The surface this binder covered was built mostly from helices. It offered a patch of glycines and aliphatic side chains, with exposed backbone and charged residues nearby. It belonged to a biliverdin-producing heme oxygenase from an unclassified Algoriphagus, and the binder was a nanobody of 114 residues.

Target sequence: MRSAEATSPFSSRLKEATSSFHQELESLPISKSILKINITADEYLKYLNLMHDVVSEIEKKLFPRLQDLVMDLNDRKKSEWIEEDFRALGFEKNHTIEVFEKLNGEISSGYAMGMLYVIEGSTLGGRVIFKHLQRTLGYTSENGAAYFTGYGENTGLLWKNFICTLMDYEQKNKVGEEIIEGANYTFQAIGNHFKQATGD

Starting nanobody: QVQLVETGGGLVQPGGSLRLSCTASGFTVSDFWMTWYRQAPGKQRELVAVIMSGGGVTNYTDSVRGRFTISRDNTKNMVYLQMNSLKPEDTAVYYCNVDGGDSWGQGTQVTVSS

A model of the two together, with the target as the first chain:
């Protein structure tokens, strides 16, 4: 059976309903800076520092809520890759900044799945960014670019498996609006985090 | 199997325009970052433009910003590069690519000369 989830009405609805906040986040100067021809190590580290806050909080506060719904979360941890990159580049970080106020309280499983949709979606494009960093700064998966190496050649597979899980979950529970709300919140929260750090 | 077919190249005078097309099969273009690269004779392949997954945010290398526009048509599963105000320095073989992968088409030649 081909993946009906890739062509499902909800998959299309999710993309469309989240496209505005997704576009807003990716249009921010810090988001665009990652592909600059003359990107500096300091600009790269600024981006990594912000994403470290995001993925660390997700892994600490969101993953425990989803362990029974998403069976491979241990394979989806990303914060240690950024910490490897910090060590390789001589960057020291003493604490993280809280990004997601909603994770301090109760949220539905549908909302939580929507948040994870954004985080797993962020792995798409990593190979483009990795090749760019290798060309511009000389970084490798072992030296400076572990985060953007990410899942490597398995990126498509892990994304497909997550999307299938998400579509099955939505079909069975009929919580599409909660998923959309969680996704849009997550785009907005990351965007606000980026804006605050850069002085918008 | 992923396949990418580039078309629309040709010979054009400086200041002219061309529209390149990339026909994609084996995947849905809106699910991935789609890119255009170019390779001039004796040079390395370089990133020209990107259209990101989902929201479709675009980015460009500085030498083409304001002159080139990347776009996609999800119903036809195609990606485009509109090239305006062409310069001799834009002469290259142009390739589209999916998600930074290792699958390449044959490319399409763009030649800008008087």
């Amino acid at each position: 059976m081909r993946s009906a989830e890739a062509t499902s009405p909800f998959s299309s609805r999710l993309k469309e309903a989240t496209s505005s906040f997704h576009q807003e986040l990716e249009s921010l100067p810090i988001s665009k800076s990652i592909l600059k021809i003359n990107i500096t190590a300091d600009e790269y580290l600024k981006y990594l520092n912000l994403m470290h806050d995001v993925v660390s909080e997700i892994e600490k506060k969101l993953f425990p809520r989803l362990q029974d719904l998403v069976m491979d979360l241990n394979d989806r941890k990303k914060s240690e890759w950024i910490e490897e990159d910090f060590r390789a580049l001589g960057f020291e970080k003493n604490h993280t900044i809280e990004v997601f106020e909603k994770l301090n309280g109760e949220i539905s499983s549908g909302y939580a799945m929507g948040m994870l949709y954004v985080i797993e979606g962020s792995t798409l494009g990593g190979r483009v960014i990795f090749k760019h960093l290798q060309r511009t700064l000389g970084y490798t998966s072992e030296n400076g670019a572990a985060y953007f190496t990410g899942y490597g050649e398995n990126t498509g597979l892990l994304w497909k498996n997550f999307i299938c899980t998400l579509m099955d979950y939505e079909q069975k529970n009929k919580v599409g609006e909660e998923i959309i709300e969680g996704a849009n919140y997550t785009f907005q929260a990351i965007g606000n985090h980026f804006k605050q750090a850069t002085g918008d | 199997q992923v396949q990418l077919v580039e078309t629309g190249g040709g010979l054009v005078q400086p200041g002219g325009s061309l529209r390149l097309s990339c026909t994609a099969s084996g995947f849905t273009v809106s699910d991935f970052w789609m890119t255009w690269y170019r390779q001039a004779p004796g040079k390395q392949r370089e990133l020209v433009a990107v259209i990101m997954s989902g929201g479709g945010v675009t980015n460009y290398t500085d030498s083409v910003r304001g002159r080139f526009t990347i776009s996609r048509d999800n119903t036809k599963n195609m990606v485009y590069l509109q090239m305006n105000s062409l310069k001799p320095e834009d002469t290259a073989v142009y390739y589209c690519n999916v998600d930074g992968g290792d699958s390449w088409g044959q490319g399409t030649q763009v030649t800008v000369s008087s």

Every structure and binding effect here was predicted by computer, and none was measured. Numbering runs sequentially along each chain, without an antibody scheme.

In the nanobody's first binding loop, CDR1, Trp33 lay across the target's Leu124, Gly125, Val128 and Ile129, while Asp31 paired with the target's Lys15. CDR2 reached the target's Gln23, Glu26 and Lys32, and CDR3 met its Gly125, Arg127 and Lys131. Each mutant was compared with the working design, the best so far, which at first was this starting nanobody.

## Mutant 1: M34S, S53P, V57T and G101D

Together, M34S, S53P, V57T and G101D were predicted to destabilize the complex severely. The binder's Val57 had rested against the target's Gln23 and Glu26, while the other three residues had made little or no contact. No reliable binding arrangement emerged, so there were no new contacts to read, and no single change could be blamed.

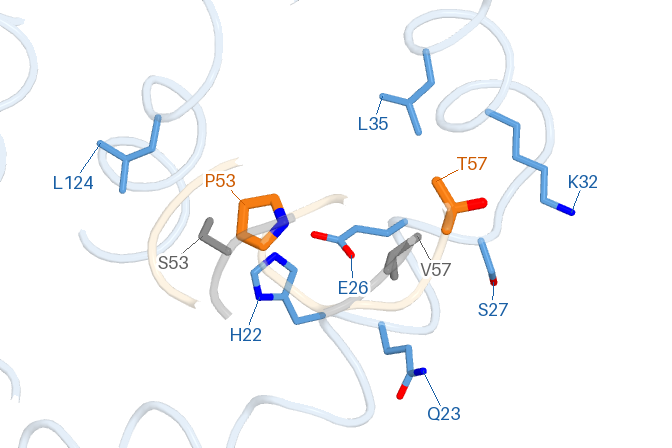
V57T and S53P are shown with target residues including His22, Gln23 and Glu26, with old side chains gray, new ones orange and target residues blue. Throughout, dashed lines are the polar contacts of just the one model drawn; the text counts only contacts that most of the models share.

## Mutant 2: G100K

With G100K in CDR3, predicted affinity fell sharply. The glycine's backbone had hydrogen-bonded to the target's Lys131, whereas the lysine only grazed the target's Gly156. The binder's Asp102 also lost its salt bridge to Lys131. Some contacts appeared elsewhere, but adding a side chain here seemed to disturb how the loop sat.

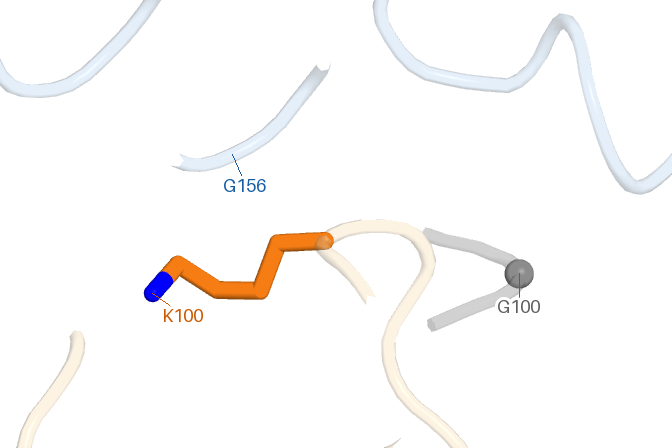
G100K is shown with the target's Gly156, the old binder overlaid on the new pose.

## Mutant 3: G54K

G54K, in CDR2, came out far behind in the prediction. The glycine had just brushed the target's His22, and the lysine lay against both His22 and Trp159 of the target. These added contacts did not explain the loss. Perhaps the turn needed glycine's backbone freedom, or the charge was costly to shield from water.

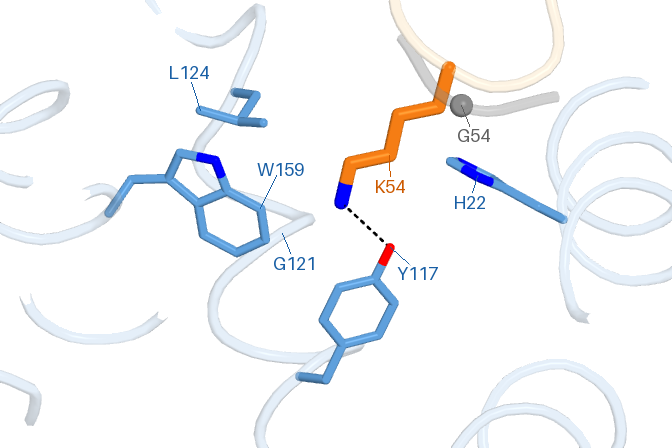
G54K appears with target residues including His22, Tyr117 and Trp159.

## Mutant 4: M52L

The conservative CDR2 change M52L was computed to be unfavorable. Leucine leaned on the target's Glu26 as methionine had, and the loop gained hydrogen bonds. However, the binder's Val57 left the target's Gln23, and the binder's Asp102 lost its salt bridges to the target's Arg127 and Lys131. The cost may thus have arisen away from the change itself.

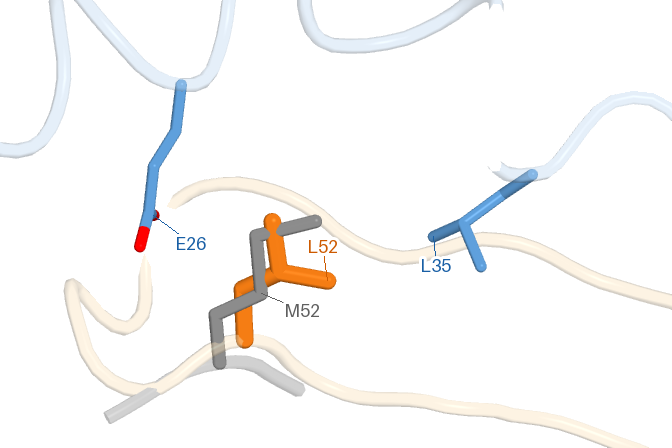
M52L is drawn with the target's Glu26 and Leu35.

## Mutant 5: S53E, G55R, N59I and G101R

Combining S53E, G55R, N59I and G101R was predicted to diminish binding greatly. The new Arg55 met the target's Ser19, and binder position 59 traded a hydrogen bond to the backbone of the target's Lys32 for contact with its Leu35. The binder's Glu53 and Arg101 hardly engaged. The nanobody shifted, and its Gly100 let go of the target's Lys131, though the cause could not be narrowed to one change.

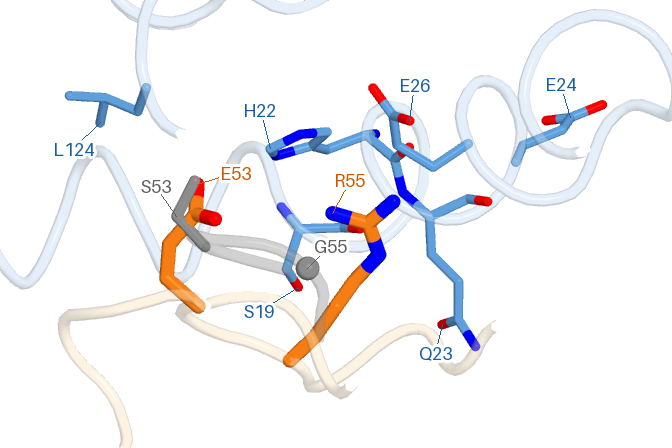
G55R and S53E appear with target residues including Ser19, His22 and Glu26.

## Mutant 6: G100Q

G100Q was computed to be strongly unfavorable. The glutamine settled against the target's Gly156, and the backbone hydrogen bond to the target's Lys131 disappeared. Fresh contacts from the binder's Phe32 and Asp99 did not compensate. Because glutamine is neutral, positive charge alone was unlikely to explain the earlier result with lysine.

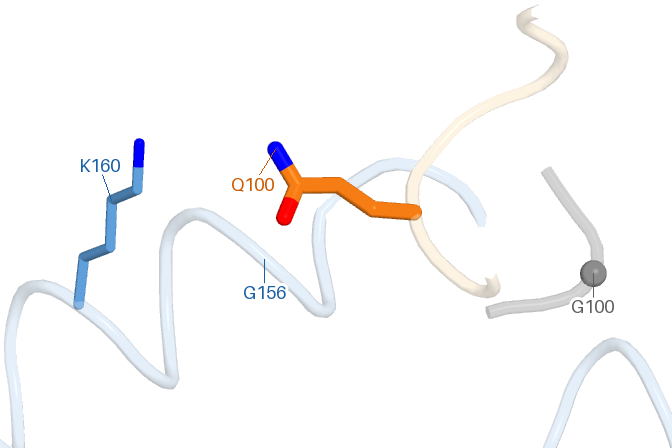
G100Q is drawn with the target's Gly156 and Lys160, the old binder overlaid on the new pose.

## Mutant 7: D31P

Predicted affinity fell steeply with D31P in CDR1. Aspartate had formed a salt bridge with the target's Lys15, and proline rested on the target's Trp159 instead. Losing the charge pair was a plausible cause, although proline also restricts the backbone, and the two effects could not be separated.

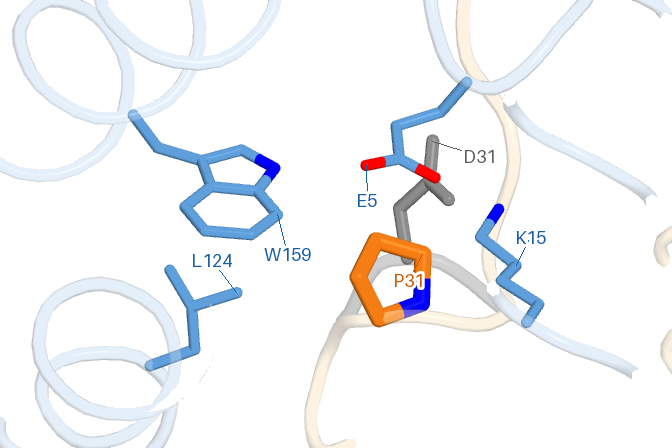
D31P is shown with target residues including Lys15 and Trp159.

## Mutant 8: G101N

G101N, in CDR3, left predicted affinity essentially unchanged and was not kept. Like glycine, asparagine only skimmed the target's Arg127 and Lys131. The nanobody moved, and its Asp99 lost a hydrogen bond to the backbone of the target's Gly125, apparently at little net cost.

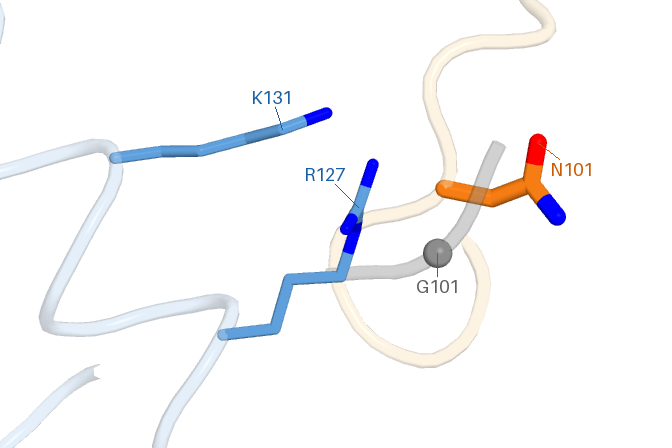
G101N appears with the target's Arg127 and Lys131.

## Mutant 9: G101K

G101K came out about level in the prediction, so the working design stood. The lysine scarcely reached the target's Arg127 and Lys131, which may be why a like charge was tolerated. As the binder shifted, its Val57 lost contact, its Val50 met the target's Leu35, and the backbones of its Gly54 and Gly55 bonded to the target's Glu26.

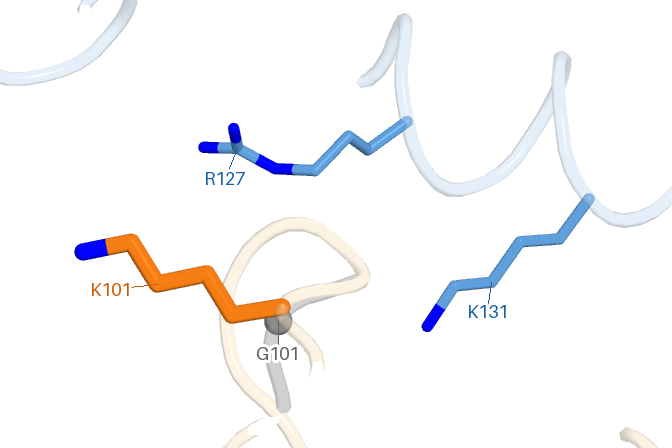
G101K is drawn with the target's Arg127 and Lys131.

## Mutant 10: G101Y

G101Y was predicted to destabilize the complex. The tyrosine lay against the target's Gly156, and the binder's Asp99 gained contacts, but the target's Lys131 lost its links to both Gly100 and Asp102 of the binder. Asparagine and lysine had preserved those links, suggesting that the bulky ring drew CDR3 out of place.

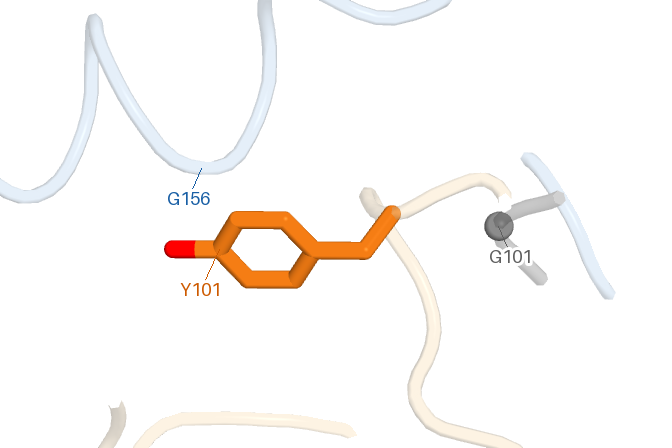
G101Y is shown with the target's Gly156, the old binder overlaid on the new pose.

## Mutant 11: G54I, N59R, D99N and G101Y

The mutant carrying G54I, N59R, D99N and G101Y came out far behind in the prediction. The new Ile54 touched the target's His22 and Tyr117, Arg59 formed a salt bridge with the target's Glu26, and Tyr101 leaned on the target's Arg127. Binder position 99 moved its hydrogen bond along the target's backbone from Gly125 to Leu124, and the binder's Gly100 switched from the target's Lys131 to Arg127. These reasonable-looking contacts gave no clear explanation.

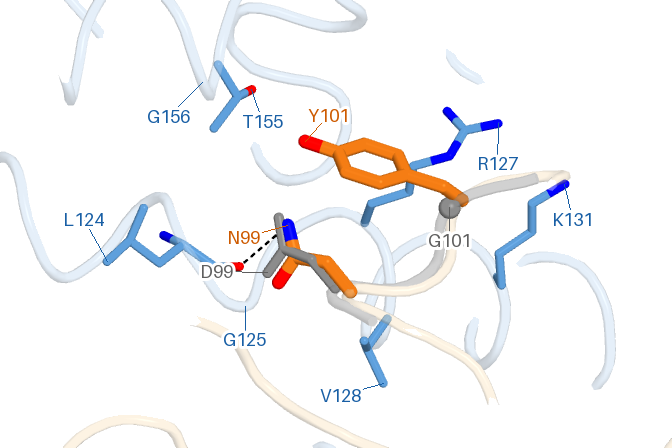
D99N and G101Y appear with target residues including Leu124, Gly125 and Arg127.

## Mutant 12: D31I, T35N, S53Q and D99Y

As a group, D31I, T35N, S53Q and D99Y were computed to be highly unfavorable. They replaced the side chains that had paired with the target's Lys15, covered its Val128 and bonded to its Gly125 backbone. The nanobody could no longer be placed with confidence, possibly because several anchors went at once.

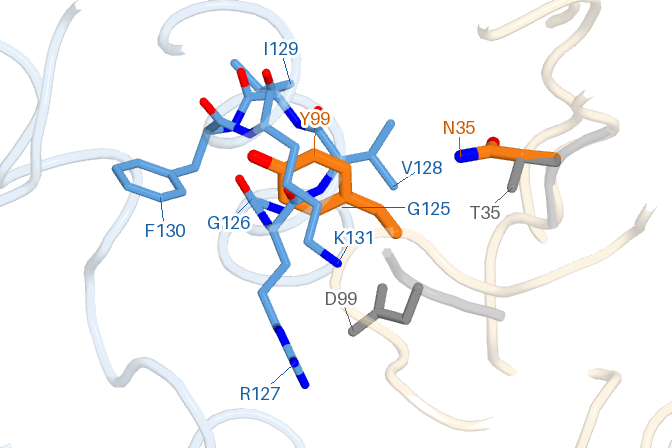
D99Y and T35N, overlaid on the earlier design's pose, are shown with target residues Gly125 through Lys131.

## Mutant 13: G100Y

G100Y was predicted to diminish binding greatly. Tyrosine sat against the target's Gly156, and the backbone bond to the target's Lys131 vanished, although the binder's Asp99 gained a hold on the target's Arg127. Charged, polar and aromatic replacements had now fared alike, suggesting that this position had little room for a side chain or needed glycine's flexibility.

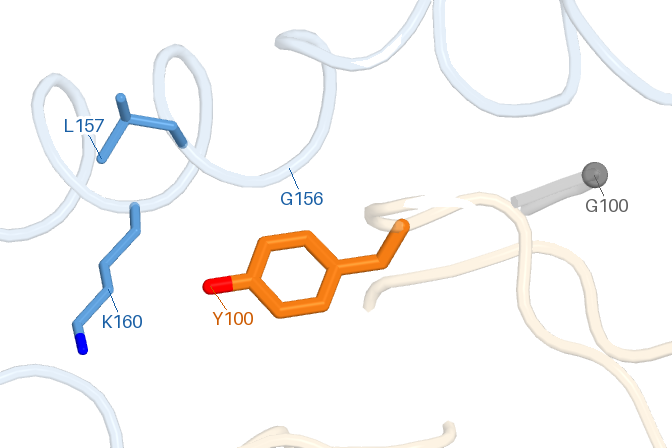
G100Y appears with the target's Gly156, Leu157 and Lys160, the old binder overlaid on the new pose.

## Mutant 14: T58N

With T58N in CDR2, predicted affinity rose, and this mutant became the working design. Threonine had only brushed the target's Lys32, and asparagine did little more, skimming the target's Lys32 and Leu35. Nearby, the binder's Val57 released the target's Gln23 and Glu26, while the backbones of the binder's Gly54, Gly55 and Gly56 all bonded to Glu26. The benefit was probably indirect, since a turn lined with backbone NH groups makes a good cradle for a carboxylate.

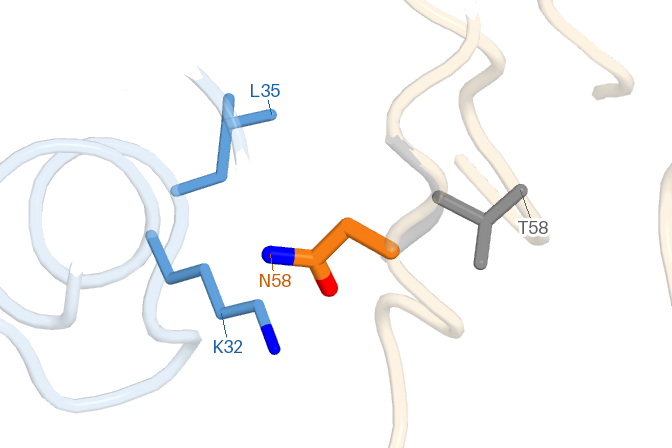
T58N is drawn with the target's Lys32 and Leu35, the old binder overlaid on the new pose.

## Mutant 15: W33I

Added on top of T58N, W33I was predicted to destabilize the complex severely. This CDR1 tryptophan had spanned the target's Leu35, Leu124, Gly125, Val128 and Ile129 and hydrogen-bonded to the Leu124 backbone. Isoleucine reached only Gly125 and Val128, and the binder's Phe32 and Thr35 also lost their grip on the patch. Being hydrophobic was apparently not enough without the breadth of the indole ring.

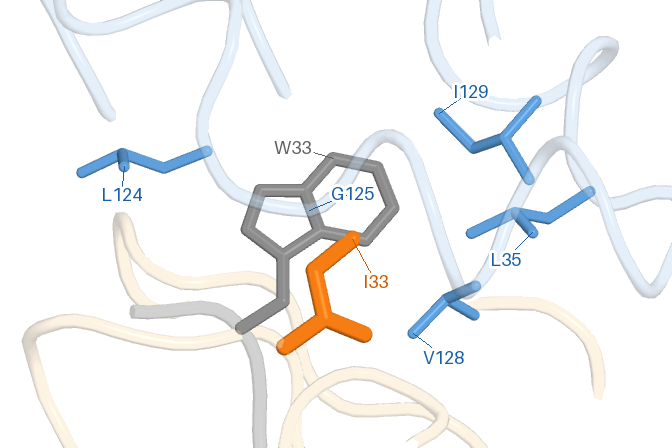
W33I is shown with the target's Leu35, Leu124, Gly125, Val128 and Ile129.

## Mutant 16: T35V, S53G, G55S and G56T

Under T35V, S53G, G55S and G56T, predicted affinity fell a long way. The binder's Thr35 had touched the target's Val128, and the binder's Gly55 and Gly56 had helped cradle the target's Glu26. Side chains may have distorted that turn, but with four changes and no trustworthy model of the complex, this remained a guess.

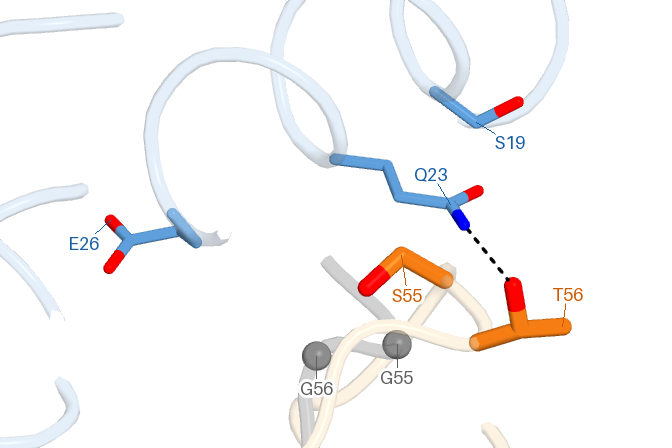
G55S and G56T appear with the target's Ser19, Gln23 and Glu26.

## Mutant 17: F32Y, N58I, D99N and G101A

F32Y, N58I, D99N and G101A together were predicted to stabilize the complex, and all four entered the working design. The binder's Tyr32 kept phenylalanine's contact with the target's Leu124, Ile58 gave the target's Leu35 a hydrophobic partner, and the binder's Ala101 stayed peripheral. Where the binder's Asp99 had bonded to the target's backbone at Gly125, Asn99 bonded at Gly125, Gly126 and Arg127. The binder's Asp31 also engaged the target's Trp159, and the binder's Trp33 now used its own backbone to bond with Leu124.

An amide can both donate and accept hydrogen bonds, which may suit exposed backbone. Still, no change was isolated, and D99N had also been part of mutant 11, which fared poorly.

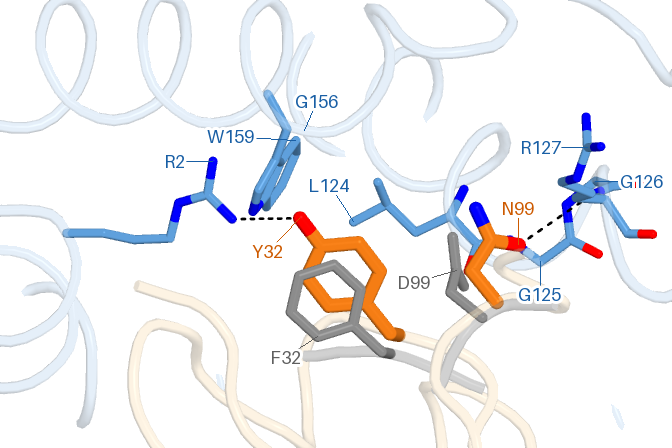
D99N and F32Y are drawn with target residues including Leu124, Gly125, Gly126 and Arg127.

## Mutant 18: D31L, G54H, N99G and G100P

The set D31L, G54H, N99G and G100P was computed to be strongly unfavorable and was dropped. The replaced residues had held the target's Lys15, its Glu26 region, its backbone around Gly125 and its Lys131. The nanobody now docked elsewhere, with Leu31 against the target's Glu80, Trp81 and Glu84, and His54 by the target's Asn74 and Asp75. Removing anchors from all three loops probably cost it the original site.

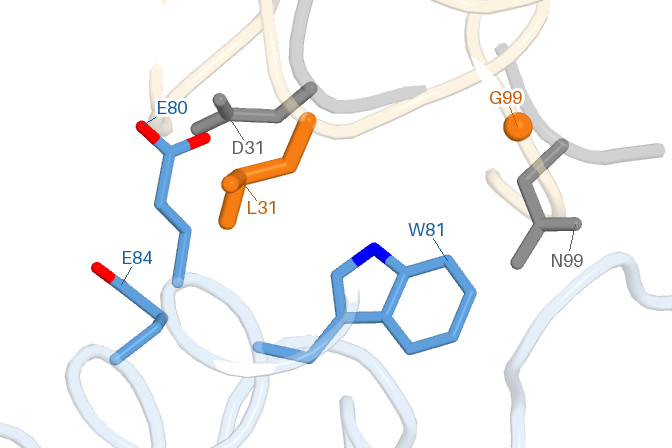
N99G and D31L are shown with the target's Glu80, Trp81 and Glu84, the old binder overlaid on the new pose.

## What this target wanted

The best design was mutant 17, which differed from the start by F32Y, T58I, D99N and G101A. It came out far ahead of the starting nanobody in the prediction, with a confidently modelled interface.

Final nanobody: QVQLVETGGGLVQPGGSLRLSCTASGFTVSDYWMTWYRQAPGKQRELVAVIMSGGGVINYTDSVRGRFTISRDNTKNMVYLQMNSLKPEDTAVYYCNVNGADSWGQGTQVTVSS

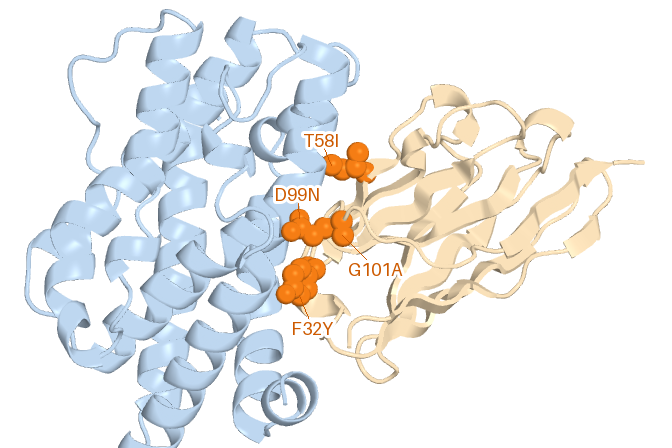
The whole final complex is shown with the target pale blue, the binder pale orange and the side chains that differ from the start as orange spheres.

The predictions favored a broad aromatic side chain, the binder's Trp33, over the target's hydrophobic patch, flanked by the binder's Tyr32 and Thr35. They also favored keeping acidic residues opposite the target's basic ones, with Asp31 facing the target's Lys15 and Asp102 facing its Arg127 and Lys131.

Backbone contacts appeared important too. The favored binder kept Met52 and a glycine turn at positions 54 to 56 around the target's Glu26, and kept Gly100 bonded to the target's Lys131. It placed an amide at position 99 against the target's exposed backbone and a hydrophobic residue at 58 against the target's Leu35, though these were supported only as part of a group, and asparagine at 58 had also helped.

Binder position 101 tolerated asparagine, lysine and, in combination, alanine, but tyrosine there was computed to be unfavorable. The predictions argued most strongly against replacing the binder's Gly100, shrinking its Trp33, or putting lysine at 54 or proline at 31. New contacts were seldom predicted to repay the loss of one of these anchors.